# Side chains at the interface between a minibinder and an OsmC family protein

The starting design was a 77-residue minibinder that laid its first helix across a β-sheet of an OsmC family protein from *Haemophilus influenzae* and paired a strand with the sheet's edge. No binding was measured, and every structure and outcome here is a prediction.

Target sequence: MKLFTPNDSISLYSQVNFDNQSLQKSAVDYFAVSILGGILSSVKAHFAQQRADIVEMEGKIWLNLANPLTLLGVRGYSEQPVINDGKIKIFISSDLTDETFTQLTQNALRYCFIYNTITKAFPLNIEFEQVL

Starting binder: SRRFIKRAYMLARLDLEDEEQRKENGDGTVPVSVSAGDSDDESSEEVLRVAREAARIALERGLSPEQIMALLEAHFN

The two are predicted to dock like this:
């Protein structure tokens, strides 16, 4: 399946992909990437605004899907498929005090469009860790 | 480079977290996970994979972050 934007296209797998070894990306995979990418972008922008250097940054998001078998049409499964909750872990290589690091990362979330929108739908636990 | 070493360490830490999240899967939920980073390090994917695995082994053996960084720097720089 292809989705077309004004200047590009995105290829996706039309079903939820339960195989984490697969190279095919489903809509849920793109949704997860968008959430993580939005938060990483907000962190990068806020650190730059505050003149705090980021040497390296890596993160991962986990989404927990409830009732996925209903989506596959498995007999006996009729409860609504939903995203139950999510977790994000982000490592940032910077040279800050623990207090300043916490202040900058929490402020980055406060002004993050995607974070503040998504948390209205389900809980999203974000852990930041500074690597010196 | 120092950026490469830090990246390999961070990815190794995320690999261990991913394993822990998979072990806690239950109650009819299915975990979906993706990764992303902000790095302009263009080191070979193969070299990064080896360094990442070395860092993971060191973490499992209880080495400190400083010890792991020194180990990686000695072998990959």
């Amino acid at each position: 399946m292809k989705l077309f934007t004004p200047n590009d296209s995105i290829s996706l797998y039309s079903q939820v992909n339960f195989d984490n070894q697969s190279l095919q990306k489903s809509a849920v995979d793109y949704f997860a990437v968008s959430i993580l990418g939005g938060i990483l972008s907000s962190v990068k922008a806020h650190f730059a605004q505050q003149r705090a250097d980021i040497v390296e940054m890596e993160g991962k998001i986990w989404l927990n899907l409830a009732n996925p078998l209903t989506l596959l049409g498995v007999r006996g499964y009729s409860e609504q498929p939903v995203i139950n909750d999510g977790k994000i872990k982000i490592f940032i290589s910077s040279d800050l005090t623990d207090e300043t690091f916490t202040q900058l990362t929490q402020n980055a979330l406060r002004y993050c469009f995607i974070y503040n929108t998504i948390t209205k739908a389900f809980p999203l636990n974000i852990e930041f860790e500074q690597v010196l | 480079s120092r950026r490469f070493i830090k990246r390999a360490y961070m990815l190794a830490r995320l690999d261990l977290e991913d394993e822990e999240q998979r072990k806690e899967n239950g109650d009819g939920t299915v975990p979906v996970s993706v990764s992303a980073g902000d790095s302009d390090d263009e080191s070979s994917e193969e070299v990064l994979r080896v360094a990442r695995e070395a860092a993971r082994i060191a973490l499992e053996r209880g080495l400190s972050p400083e010890q792991i960084m020194a180990l990686l720097e000695a072998h990959f720089n």

On the binder's helix, M10 and L14 packed against target E58 and F91, surrounded by salt bridges. Along its strand, V30, V32, V34, A36 and D38 formed backbone hydrogen bonds with target L65, L63, I61, G59 and M57, respectively. Each mutant was compared with the parent sequence, the best design up to that point. All substitutions were in the binder.

## The helix over the target's sheet

With R3Q/L11I/M69I, the binder was predicted to grip the target less well. Q3 hydrogen-bonded to target E56 but gave up arginine's packing on V55 and E56, along with a positive charge that may have suited this acidic patch. I11 still touched target E58, and position 69 remained peripheral.

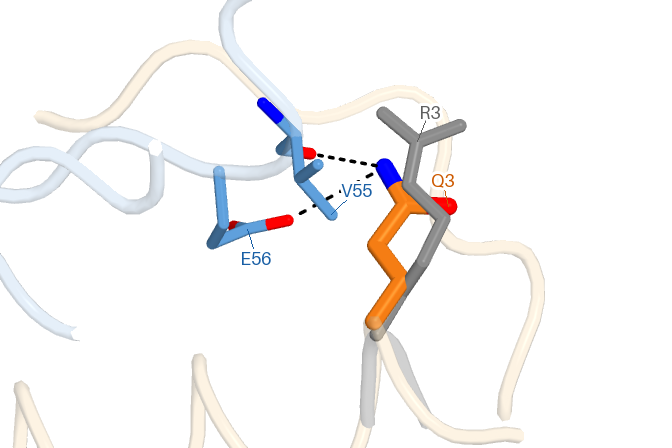
R3Q beside target V55 and E56, with the old side chain gray, the new one orange and target residues blue. The close-ups each come from a single predicted structure, whose polar contacts are dashed; some don't hold up in repeat predictions, and the text doesn't count them.

The L14V/G28A/G37Y mutant performed worse than the parent sequence in the prediction. The shorter V14 kept target K60 and F91 but no longer reached E58, G59 or K89. A28 only grazed the target, and Y37's new packing on target I54, V55 and E56 evidently did not compensate.

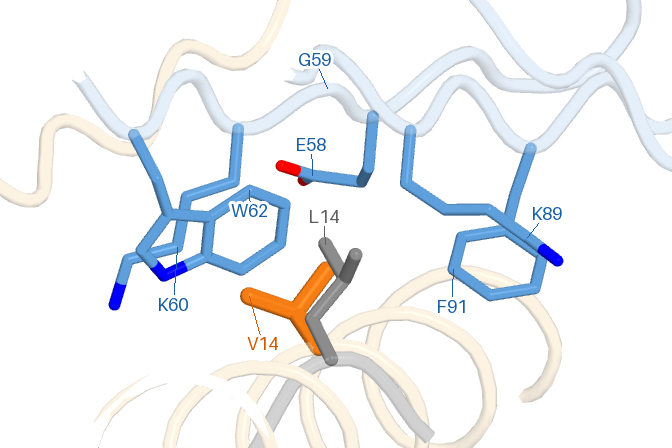
L14V among target E58, G59, K60, K89 and F91.

When K6I/Q21Y/S44D was introduced, predicted binding improved. I6 replaced lysine's hydrogen bonds to target S93 and L132 with packing on E56 and S93. Y21 kept the contact with target W62 and added K87, plausibly because a broad ring suits both an indole and a lysine's aliphatic stem. D44 made no lasting contact. No single substitution could be credited, and all three passed into the new parent sequence.

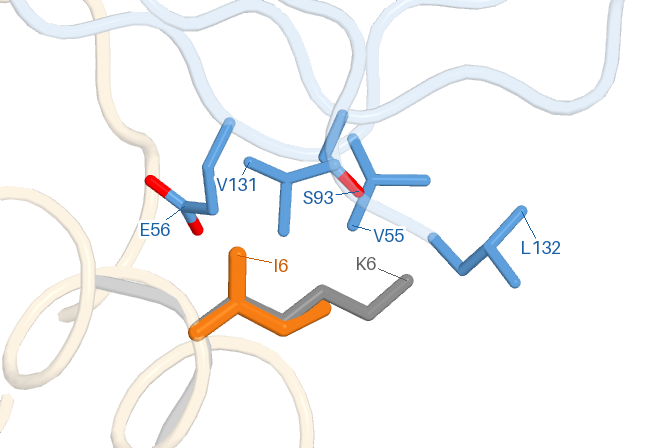
K6I near target E56, S93 and L132.

The computed affinity of E17D/G37S/D41G was about unchanged. The shorter D17 lost the salt bridge to target K87 but kept K89 and W62. S37 gained a hydrogen bond to target E58, a possible offset, while D41 had hardly been involved. The parent sequence was retained.

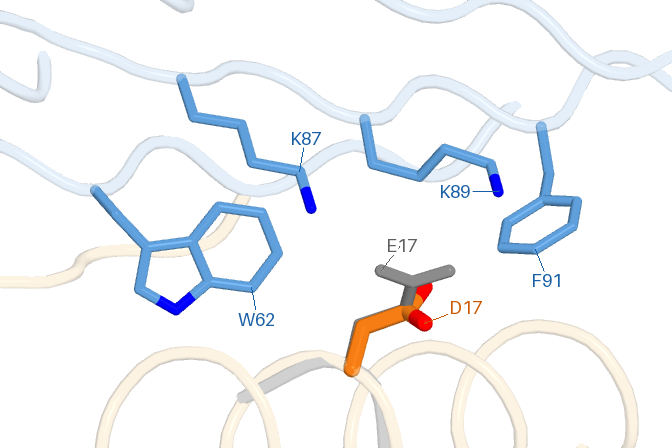
E17D beside target W62, K87 and K89.

## The paired strand and the helix face

With V34I/A36G/Q67E, the modelled grip stayed about the same, and the substitutions were not kept. I34, β-branched like valine, still packed on target A32 and V33. G36 lost the contact with target L36, but both positions preserved their backbone hydrogen bonds, which probably explained the tolerance. Position 67 lay outside the interface.

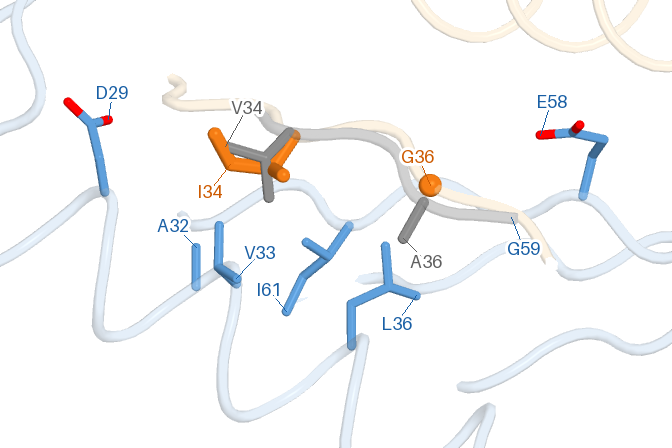
V34I and A36G near target A32, V33, L36, G59 and I61.

L11R/R13F/L14Y was predicted to perform far worse than the parent sequence. R11 gained a salt bridge to target E58, and Y14 hydrogen-bonded to the target backbone and reached W62. F13 packed on target K89 and F91 but forfeited the salt bridge to E129. That loss, or crowding by the neighboring rings, may have outweighed the added contacts.

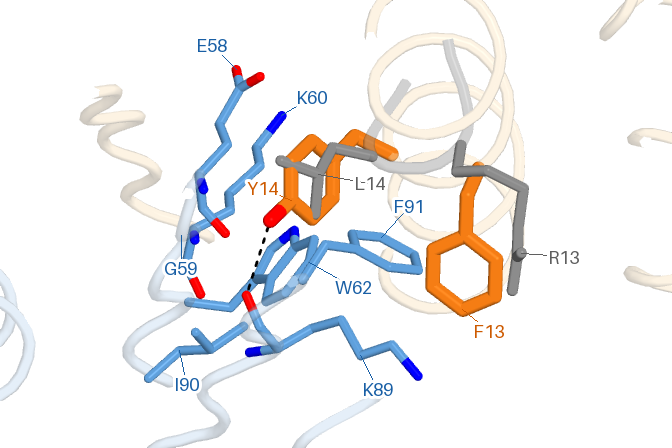
L14Y and R13F over target E58, K60, W62, K89 and F91.

Introducing L11F/L14R/A36R weakened predicted binding. F11 still lay on target E58. R14 formed a salt bridge there, but binder R7 lost its own, and position 14 left target F91. R36 lost both its packing on target L36 and its backbone bond to G59, suggesting too little room for a long, charged side chain.

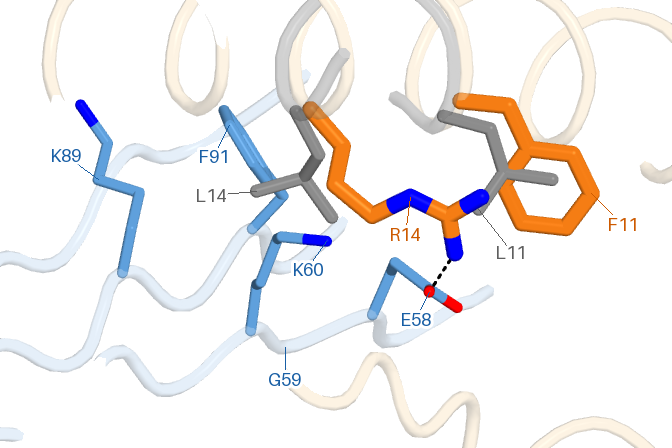
L14R and L11F near target E58, K60 and F91.

The predicted affinity of R3L/Y9L/R22A fell sharply. L3 packed on target V55 and E56, but L9 no longer reached target V131, and A22 lost arginine's hydrogen bond to target N20. Binder E17 also lost its salt bridge to target K89. These peripheral losses did not fully explain so large a drop.

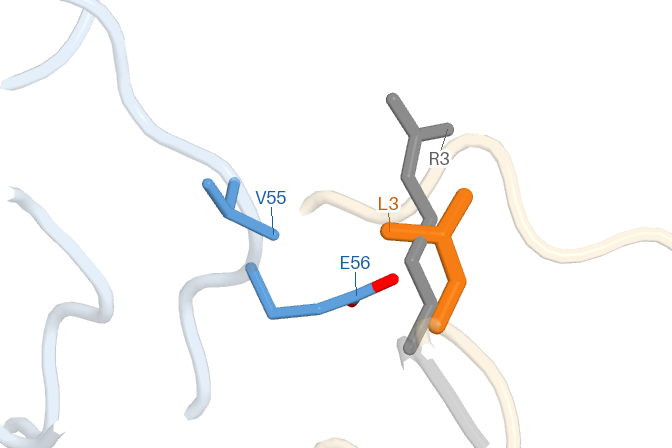
R3L beside target V55 and E56.

With L14D/E17I/V34Q, the binder was expected to grip far less well, and no reliable bound arrangement emerged. Judging from the parent sequence, D14 would put a charge between target F91 and the acidic E58. I17 could not pair with target K87 or K89, and Q34 would bring a polar group against target A32 and V33.

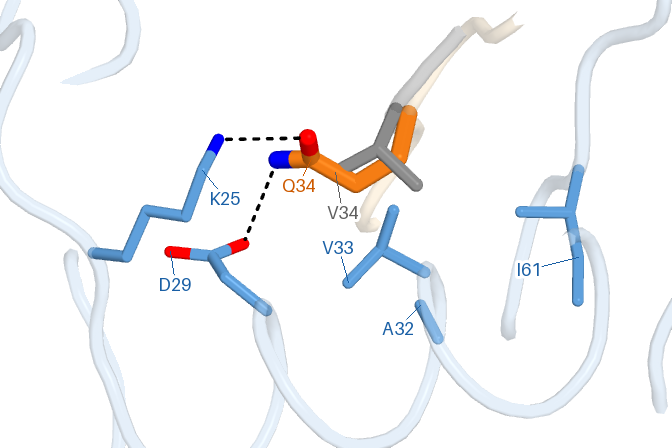
V34Q near target D29, A32, V33 and I61.

R3F/L14V/D38F fell short of the parent sequence in the prediction. F3 shifted from target E56 to V55, and V14 again touched only target K60 and F91. F38 kept its backbone bond and packed on target K44 and M57, but could not replace aspartate's salt bridge to K44.

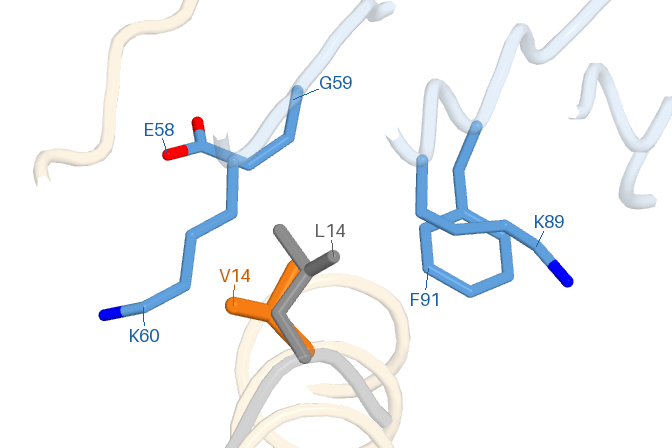
L14V with target E58, G59, K60, K89 and F91.

## The strand's ends and the polar rim

When P31V/V32I/D40S was introduced, computed binding strengthened. V31 only brushed the target, but valine favors β-structure and restores the backbone NH that proline lacks, so it may have steadied the strand. I32 kept target V28 and exchanged side-chain contact with L65 for L63, while binder V30 took up L65. S40 made no lasting contact. Binder D18 also formed a salt bridge with target K60. The three substitutions were carried forward together as the parent sequence.

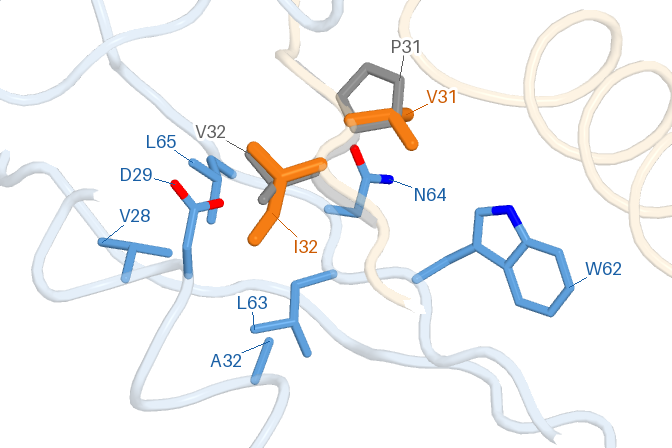
V32I and P31V along target V28, L63, N64 and L65.

The modelled affinity of L14I/D18E/S39Q decreased. I14 retained most of leucine's contacts but missed target K89. E18 kept the salt bridge to target K60 but lost the hydrogen bond to W62, and Q39 lost serine's hydrogen bond to target E56. Side-chain shape and length apparently mattered even where the chemistry was conserved.

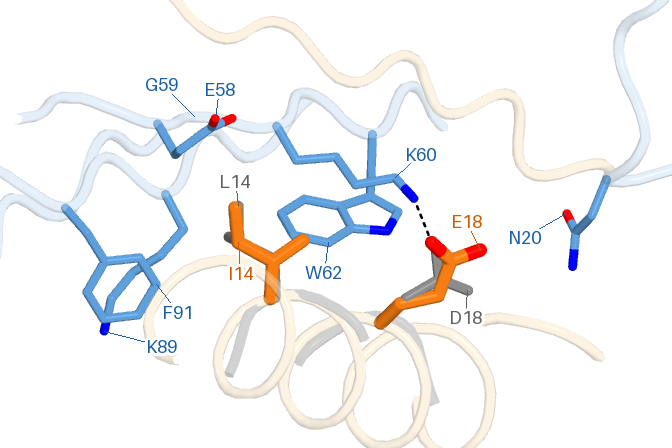
L14I and D18E near target K60, W62, K89 and F91.

With R2E/R13Y/D38E, the predicted grip was weaker. E2 lost arginine's hydrogen bond to the backbone of target L132. Y13 stayed on target F91 but had no salt bridge to E129. E38 preserved aspartate's interactions, so the other two substitutions, or salt bridges lost by binder E17 and D18, were likelier causes.

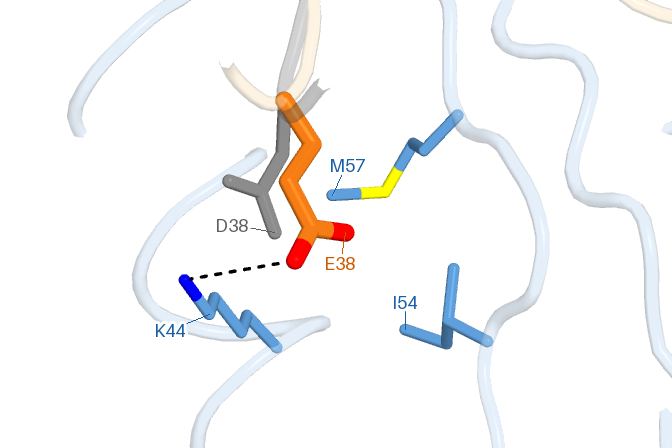
D38E beside target K44 and M57.

## The helix backbone and the middle of the strand

Y9P/R22A/V34A performed far worse than the parent sequence in the prediction, with no dependable placement on the target. Proline probably disrupted the helix where Y9 had met target V131. A34 offered less surface to target A32 and V33, whereas R22 had been only skimming target N20.

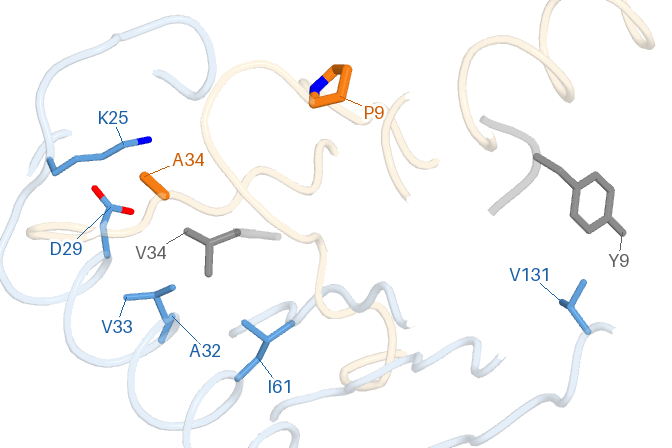
V34A and Y9P, laid onto the parent's pose, near target A32, V33 and V131.

Introducing L11P/R13E/G26K greatly weakened predicted binding, and the complex could not be modelled with confidence. P11 would interrupt the helix beside M10, and E13 would face target E129 with a like charge. K26 replaced a flexible loop glycine that had scarcely met target N64.

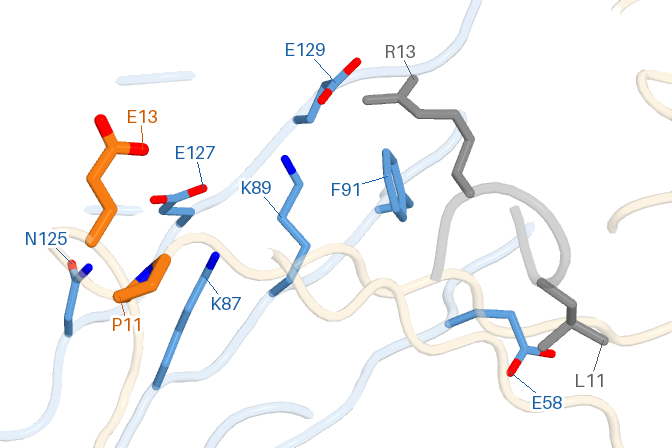
R13E and L11P, laid onto the parent's pose, near target E58, F91 and E129.

The computed affinity of R2Q/R13Y/V34H decreased. Q2 lost the hydrogen bond to target L132, and Y13 again lacked the salt bridge to target E129. H34 kept its backbone pairing and hydrogen-bonded to target D29, but left A32 for K25, suggesting a poorer fit to the nonpolar patch.

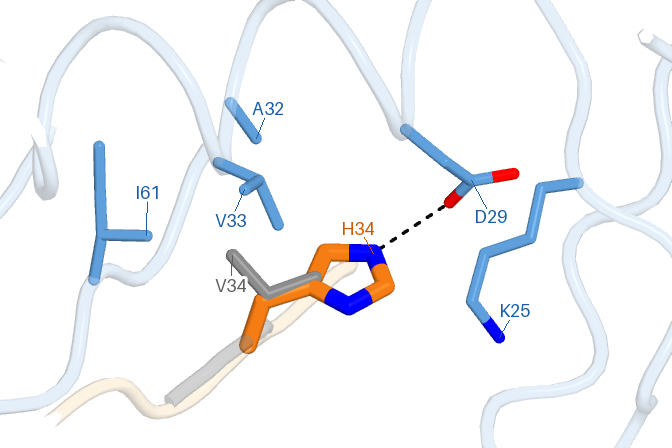
V34H among target K25, D29, A32, V33 and I61.

## What the target favors

The best design carried K6I/Q21Y/P31V/V32I/D40S/S44D and was predicted to bind better than the starting design.

Its sequence: SRRFIIRAYMLARLDLEDEEYRKENGDGTVVISVSAGDSSDESDEEVLRVAREAARIALERGLSPEQIMALLEAHFN

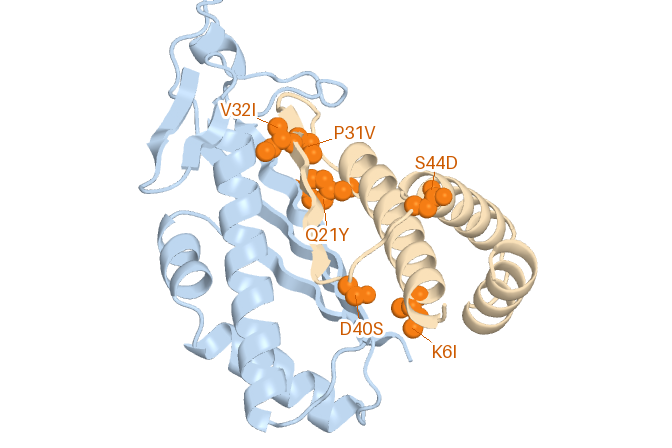
The whole final complex, with the target pale blue, the binder pale orange and side chains that differ from the start as orange spheres.

Because substitutions came in groups, preferences at single positions were inferences. The predictions favored an unbroken helix with nonpolar residues over target F91. Binder M10, never varied, packed broadly there, and every mutant that replaced L14 fared worse. Around this center, they favored R13 for target E129, an acid at 17 for target K89, and D18 for target K60 and W62. I6 and Y21 entered together in an improved mutant, while mutants lacking R2, R3 or Y9 all declined.

On the strand, the predictions favored intact backbone pairing, β-branched nonpolar residues at 31, 32 and 34, a small residue at 36, and aspartate at 38 facing target K44. They disfavored proline in the helix, charge or aromatic bulk at 14, loss of arginine at 13, polar or undersized side chains at 34, and a long side chain at 36.